# Reshaping a minibinder against the toxin HicA

The starting design is a 94-residue helical minibinder that rests its third and fourth helices against the toxin HicA from an Actinomycetes bacterium. All structures and binding effects described here are model predictions, not experimental findings.

Target sequence: MKKIEKSLRNLRNNPENAQFAELLAVCVYFFGKPHRHGGSHIVFRTGLLEDPRIVIQARGKSAMGYQVRQLLMLIDKMERDSSHD

Starting design: MKKEYREKKRKELMKKLEKIFKEFKKGNISLDETIELVEKEFLQFAKEIDLEEEIVLMYLDRYIKEKRIAPEDYRNMAEDVLVKIFDYLEDEDQ

Predicted complex (target, then binder):
């Protein structure tokens, strides 16, 4: 199993207790280099018209659960769109 | 100048949103009332910085639809929307 596939599985199994490092790694894998806007926020530009940006932010070593869920919803949407095109 | 004005308005918006979230936390307004007030403030902000409402509403979509979030996370989601808007504006200024 690829390292990224394991991280994605971990996020899907327990989004409310995810580690920020795993959330970050998955975002970098799918969307490339992050774009910063000062402070602690990290922005990824997705290239998708309907969901063009994702924001993540650490809470200590932890990810914020709602941000993990937003990422997972986007990834699921991308997988569905690839299957139909 | 344009960037400084937008940053001033962002800070003003956050102060207004903090007041709304404090009232929600006290139990003085419902979640639905909170969402309506937050949307109203974001749309007024868009007008002040000459940003199209449809752009603001696109980024607010997940915020408006998410009802299963703790009050503190709802505040964080509003700040996420501002971060997306400012990244959009910076990209447009290129």
């Amino acid at each position: 199993m690829k390292k990224i596939e394991k991280s994605l599985r971990n996020l899907r199994n327990n989004p409310e207790n995810a580690q920020f490092a795993e959330l970050l790694a998955v975002c970098v894998y799918f969307f490339g280099k992050p774009h910063r806007h000062g402070g602690s926020h990290i922005v990824f530009r997705t290239g998708l018209l309907e969901d063009p940006r994702i924001v993540i932010q650490a809470r200590g070593k932890s990810a914020m659960g709602y941000q993990v869920r937003q990422l997972l919803m986007l990834i699921d949407k991308m997988e569905r769109d690839s299957s139909h095109d | 100048m344009k960037k400084e004005y937008r940053e001033k308005k962002r800070k003003e918006l956050m102060k207004k949103l903090e007041k709304i979230f404090k009232e929600f936390k006290k139990g003085n307004i419902s979640l639905d009332e909170t969402i309506e007030l937050v949307e109203k403030e974001f749309l007024q902000f868009a007008k002040e910085i000459d940003l199209e409402e449809e752009i603001v509403l696109m980024y607010l979509d997940r915020y408006i639809k998410e009802k299963r979030i703790a009050p503190e996370d709802y505040r964080n989601m509003a700040e996420d929307v501002l971060v997306k808007i400012f990244d959009y504006l910076e990209d447009e200024d290129q």

Helix 4 of the binder runs from the target's helical Y66 and Q67, across strand residues V55, V43, R53 and R45, to the loop residue H37. Helix 3 lies against the target loop holding D51 and P52. Every substitution below is made in the binder, starting from the best design so far.

## Design 1: M77I + D91S

In helix 4, M77 packs on target Y66, while D91 forms salt bridges with target R45 and R53. The predicted effect of M77I + D91S is to leave binding about as it is.

I77 still packs on Y66, and S91 trades the salt bridges for a hydrogen bond to R53. These partial replacements apparently suffice, but the starting design stays the best so far.

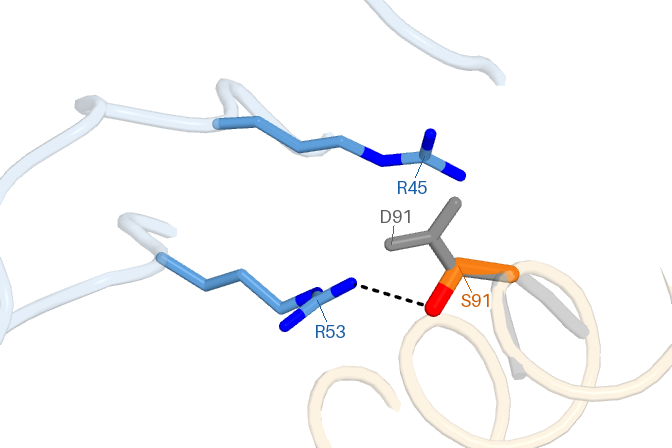
D91S beside target R45 and R53, with the old side chain gray, the new one orange and target residues blue. The close-ups each come from a single predicted structure, whose polar contacts are dashed; the text goes by what most predictions agree on, which may be fewer bonds.

## Design 2: D73W + E90D

Near opposite ends of helix 4, D73 packs on target Y66 and E90 hydrogen-bonds to target H37. Incorporating D73W + E90D is expected to reduce affinity.

W73 spreads over target R59, M64 and Y66, but the shorter D90 has no steady contact, and binder D87 also loses its hydrogen bond to H37. The added packing may not repay these polar losses.

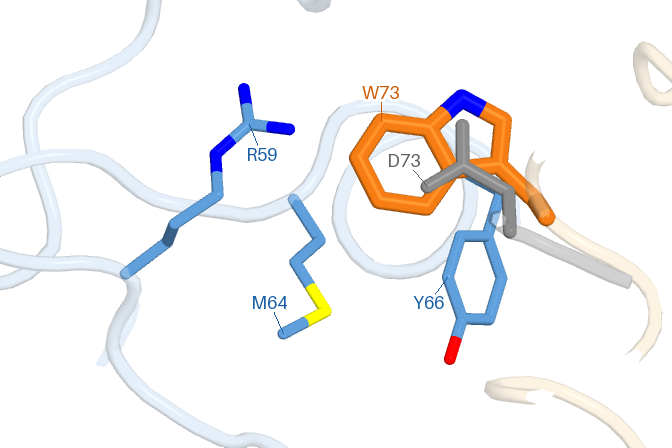
D73W with target R59, M64 and Y66.

## Design 3: Y59Q + R62Q + D87R

In helix 3, Y59 touches target P52 and R53, and R62 pairs with target D51. D87 in helix 4 bridges target R45 and R53. This form is predicted to perform far worse than the best design so far.

No reliable binding pose emerges. An arginine at 87 would face like charges, a plausible cause, although the helix 3 substitutions also remove useful groups.

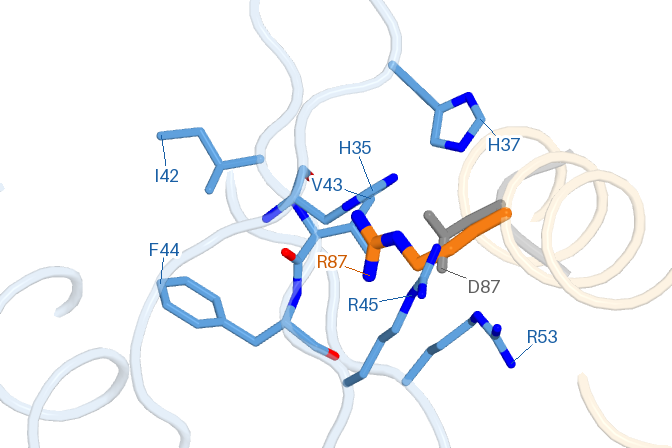
D87R overlaid on the earlier pose, among target residues including H37, R45 and R53.

## Design 4: R62Q + D73V + N76F

Besides its salt bridge, R62 packs on target Q70. D73 and N76 lie against target Y66, with N76 also touching target M64. With these substitutions, the modelled complex is much less stable.

The binder cannot be placed with confidence. Losing the charge at 62 may matter, but its effect cannot be separated from the changes around Y66.

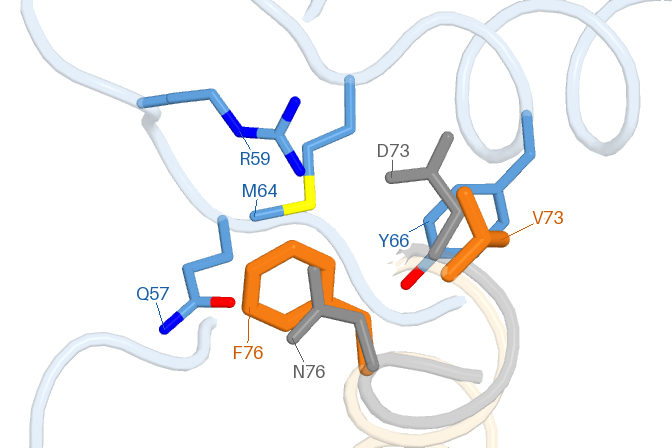
N76F and D73V overlaid on the earlier pose, near target Q57, R59, M64 and Y66.

## Design 5: D73P + F86S

D73 rests on target Y66, whereas F86, further along helix 4, only grazes target H37. D73P + F86S strongly disfavors predicted binding.

The pose becomes uncertain. Proline may distort the helix, and serine may remove packing that supports the binder's own fold.

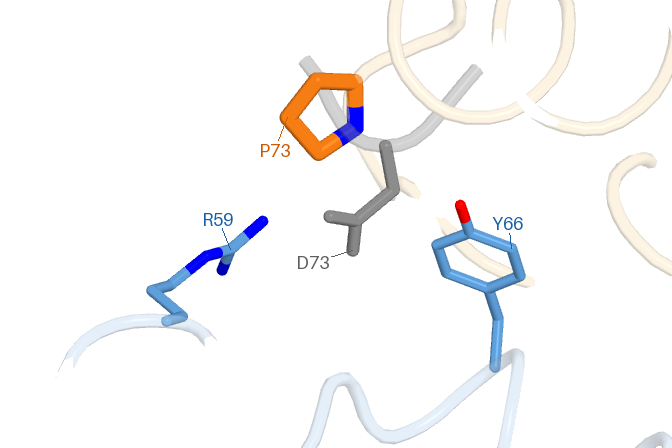
D73P overlaid on the earlier pose, beside target R59 and Y66.

## Design 6: K84R + D91E

K84 in helix 4 packs on target R53 and V55, and D91 pairs with target R45 and R53. Together, K84R + D91E leave computed binding essentially unchanged.

R84 adds a hydrogen bond to the R53 backbone, while E91 keeps the R53 salt bridge but only packs on R45. Elsewhere, binder Y63 bonds to target D51 and binder N76 loses contacts. Gains and losses seem to cancel, and the starting design is retained.

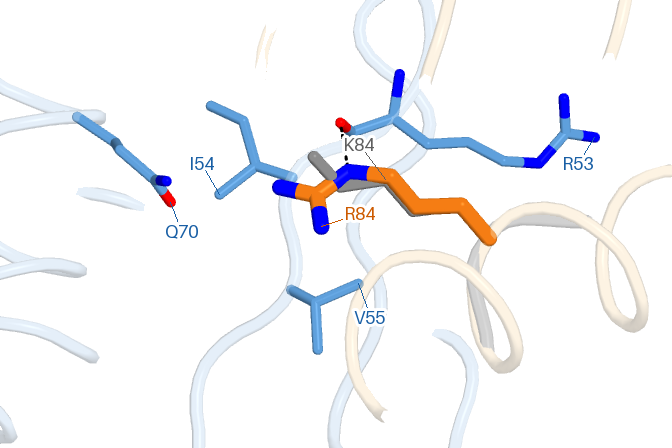
K84R with target R53, I54, V55 and Q70.

## Design 7: R62Y + D80W + F86L

R62 pairs with target D51, and F86 skims target H37. D80, midway along helix 4, packs on target V55 and hydrogen-bonds to target Y66 and Q67. Incorporating these substitutions is predicted to reduce affinity sharply.

No dependable pose is found. Bulky aromatic rings replace charged interface residues, probably disturbing both fit and polar pairing.

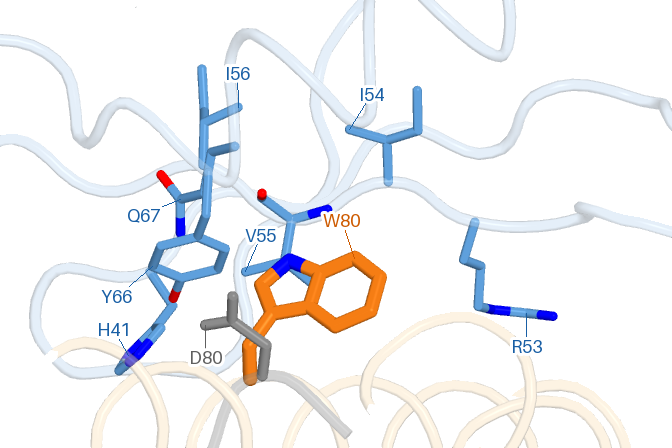
D80W overlaid on the earlier pose, near target residues including V55, Y66 and Q67.

## Design 8: R62Y + E79N

R62 contacts target D51 and Q70, while E79 in helix 4 packs on target H41. The R62Y + E79N form performs far worse in the model than the best design so far.

Its placement is unresolved. Every replacement of R62 so far has accompanied this result, suggesting that its salt bridge helps locate helix 3, though none was tested alone.

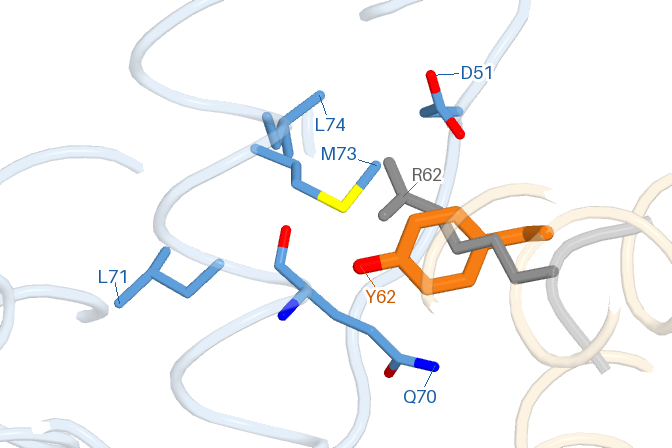
R62Y overlaid on the earlier pose, near target residues including D51 and Q70.

## Design 9: M77Y + D80W + D87L

M77 and D80 meet target Y66, while D87 bonds to target H37, R45 and R53. If the binder acquires these substitutions, the complex is expected to be much less stable.

Y77 and W80 pack on Y66 and make hydrogen bonds involving backbone atoms, but L87 offers only packing. Binder M58 and Y59 also slip off target P52. Large hydrophobic side chains appear to be poor replacements for the acids' polar bonds.

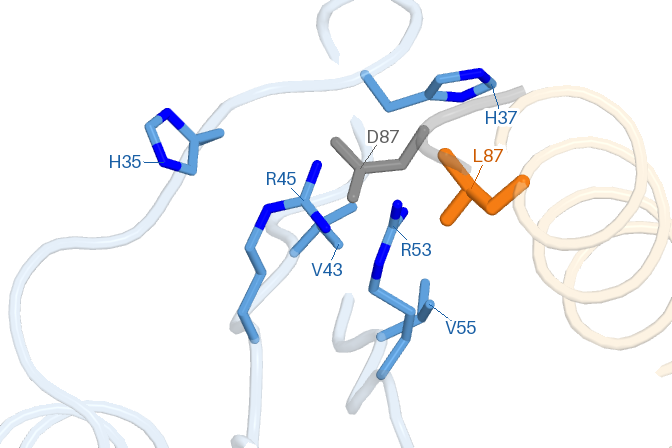
D87L among target residues including H37, V43, R45 and R53.

## Design 10: M77S + D80T

M77 packs on target Y66, and D80 hydrogen-bonds to target Y66 and Q67. M77S + D80T heavily disfavors binding in the model.

The binder finds no convincing pose. The smaller, neutral side chains may leave Y66 poorly supported.

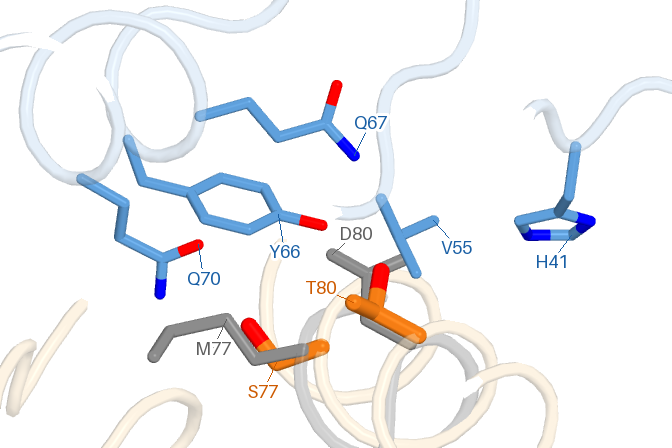
D80T and M77S overlaid on the earlier pose, near target V55, Y66, Q67 and Q70.

## Design 11: Y63F + K84M

Y63 in helix 3 has no steady target contact, while K84 packs on target R53 and V55. The predicted effect of Y63F + K84M is to strengthen binding.

F63 makes no steady contact either, and M84 keeps the lysine's packing. Binder R62 gains a hydrogen bond to the R53 backbone, and binder E66 pairs with target R69. Removing a positive charge beside R53 may help, though Y63F could also contribute. Both substitutions carry forward in the new best design so far.

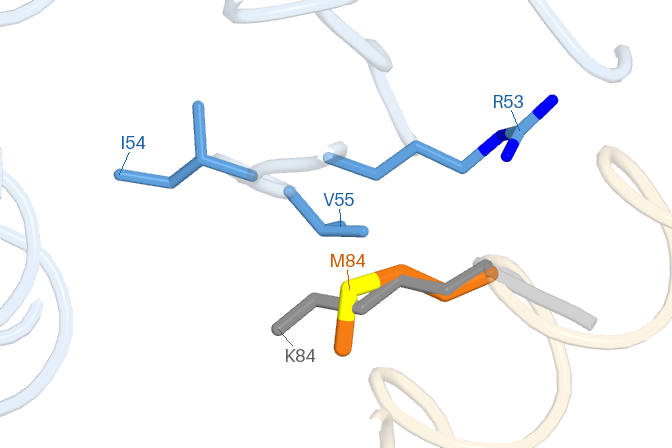
K84M with target R53, I54 and V55.

## Design 12: D80A + F86Y

D80 bonds to target Y66 and Q67, and F86 lightly brushes target H37. Incorporating D80A + F86Y lowers predicted affinity.

A80 retains only its packing on target V55, and Y86 has no steady contact. Binder N76 gains hydrogen bonds to target Q57 and Y66, but these apparently cannot replace the aspartate's.

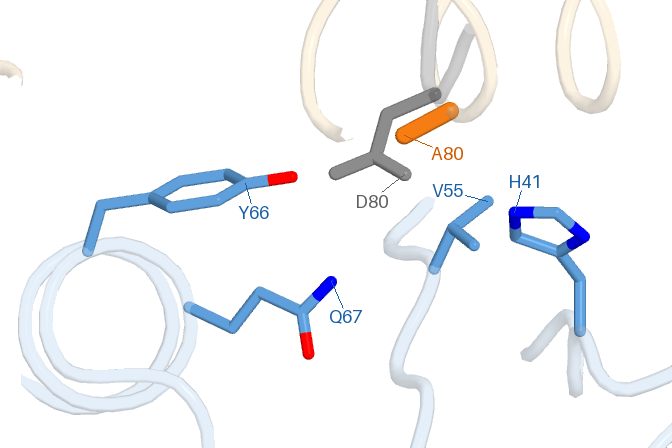
D80A with target H41, V55, Y66 and Q67.

## Design 13: E23D + D61K + D91E

Neither E23 in helix 1 nor D61 in helix 3 steadily touches the target, while D91 pairs with target R45 and R53. This form is predicted to perform better than the best design so far.

K61 forms a salt bridge with target D51 and a hydrogen bond to the backbone of target E50. E91 keeps the salt bridges and adds packing on R45, while D23 stays out of contact. Charge reversal beside the acidic loop is a likely explanation, though it is not isolated. All three substitutions carry forward.

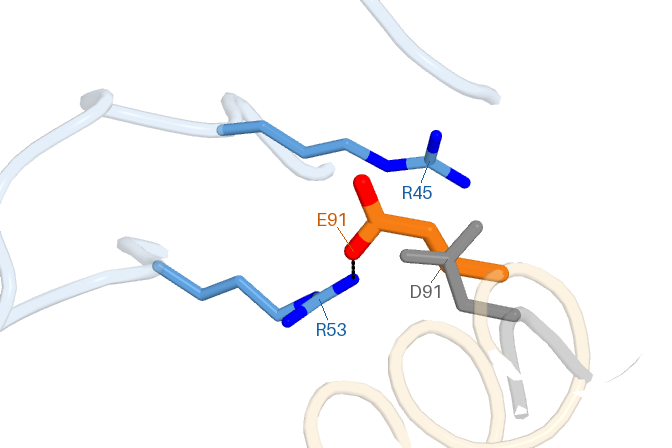
D91E with target R45 and R53.

## Design 14: E66D + D80N

The binder's loop residue E66 now only grazes target R69, while D80 bonds to target Y66 and Q67. With E66D + D80N, the computed complex is less stable.

D66 forms a salt bridge with R69. N80 bonds to target H41 and Y66 but loses Q67, and some packing along helix 4 disappears. An amide seems an imperfect stand-in for the carboxylate.

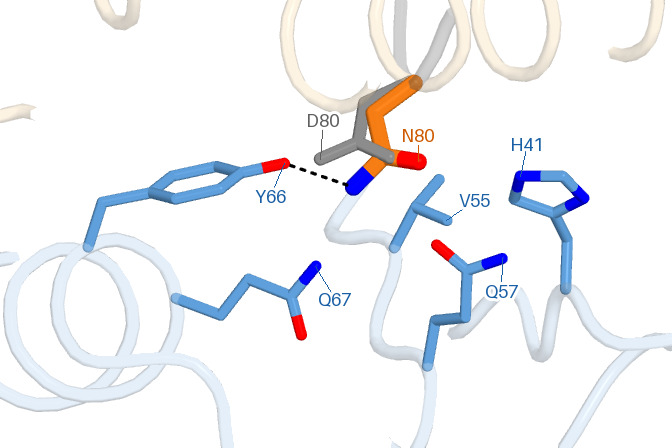
D80N with target H41, V55, Q57, Y66 and Q67.

## Design 15: M77W + E79N + D80L

M77 packs on target Y66, E79 packs on target H41, and D80 bonds to target Y66 and Q67. These substitutions strongly disfavor predicted binding.

W77 still meets Y66, but N79 loses contact and L80 merely packs on target V55 and Q57. Binder K61 also releases the acidic loop, suggesting that the changes shift the whole binder.

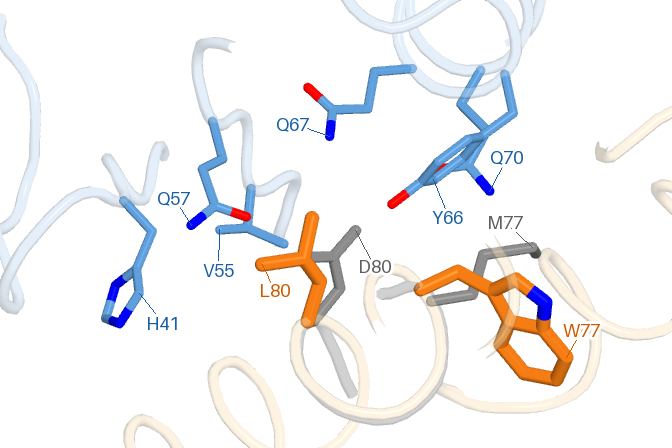
D80L and M77W near target residues including V55, Q57, Y66 and Q67.

## Design 16: M58A + F86Y + E90R

M58 in helix 3 packs on target P52. E90 packs on target H37, which F86 just brushes. M58A + F86Y + E90R is expected to weaken binding.

R90 hydrogen-bonds to H37 and the backbone of target R36, Y86 remains marginal, and A58 no longer reaches P52. The lost packing, or added positive charge near a basic surface, may outweigh the new bonds.

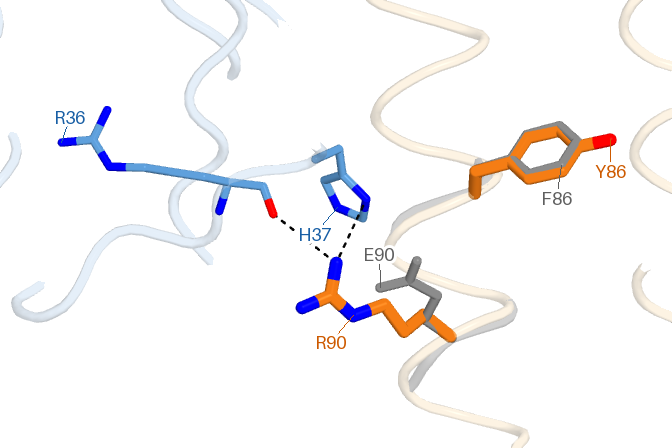
E90R and F86Y with target R36 and H37.

## Design 17: M77F + V83T + M84W

M77 packs on target Y66, V83 on target H37, H41 and V55, and M84 on target R53 and V55. Incorporating these substitutions greatly reduces modelled affinity.

F77 trades its packing on Y66 for a backbone hydrogen bond, and T83 loses the histidines. W84 keeps the methionine's partners, but binder K61 loses its salt bridge. The larger rings may unseat helix 4.

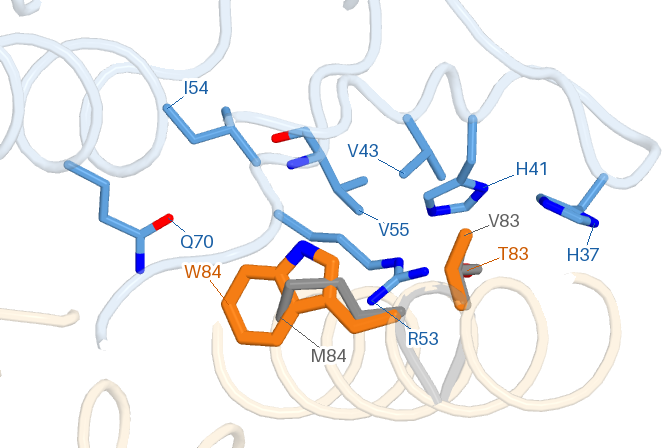
V83T and M84W among target residues including H37, H41, R53 and V55.

## What HicA asks of a binder

The best design overall is design 13, which carries E23D + D61K + Y63F + K84M + D91E and is predicted to bind better than the start, in a confidently modelled pose.

Final design: MKKEYREKKRKELMKKLEKIFKDFKKGNISLDETIELVEKEFLQFAKEIDLEEEIVLMYLKRFIKEKRIAPEDYRNMAEDVLVMIFDYLEEEDQ

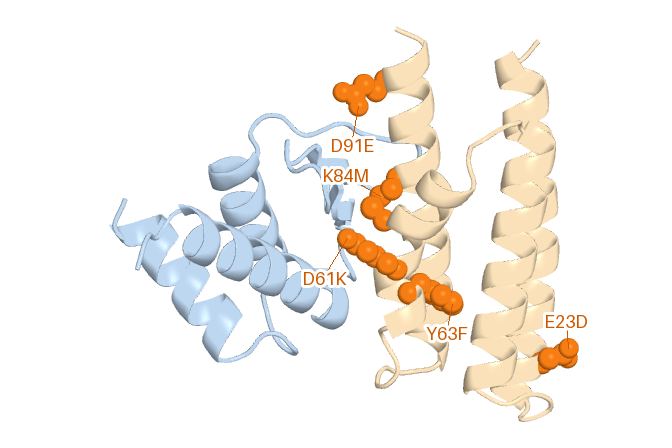
The final complex, with the target pale blue, the binder pale orange and side chains that differ from the start as orange spheres.

Because substitutions always came in groups, the preference at any single position is an inference. The predictions favor matching the target's charges, with K61 and R62 facing target D51, and D87 and E91 facing target R45 and R53. Position 91 appears the more forgiving of those acids. They also favor aspartate at 80, bonded to target Y66 and Q67, since every design replacing it fares worse.

Around these polar anchors, the predictions favor moderately sized hydrophobic side chains: methionine or isoleucine at 77 against target Y66, and V83 and M84 over target V55. They also favor keeping M58 and Y59 on target P52, D73 and N76 beside target Y66, and E90 at target H37.

The changes they disfavor are aromatic bulk at 77 or 80, tryptophan at 84, and loss of the native charge at 62, 80 or 87. On this surface, extra packing does not appear to make up for a lost polar anchor.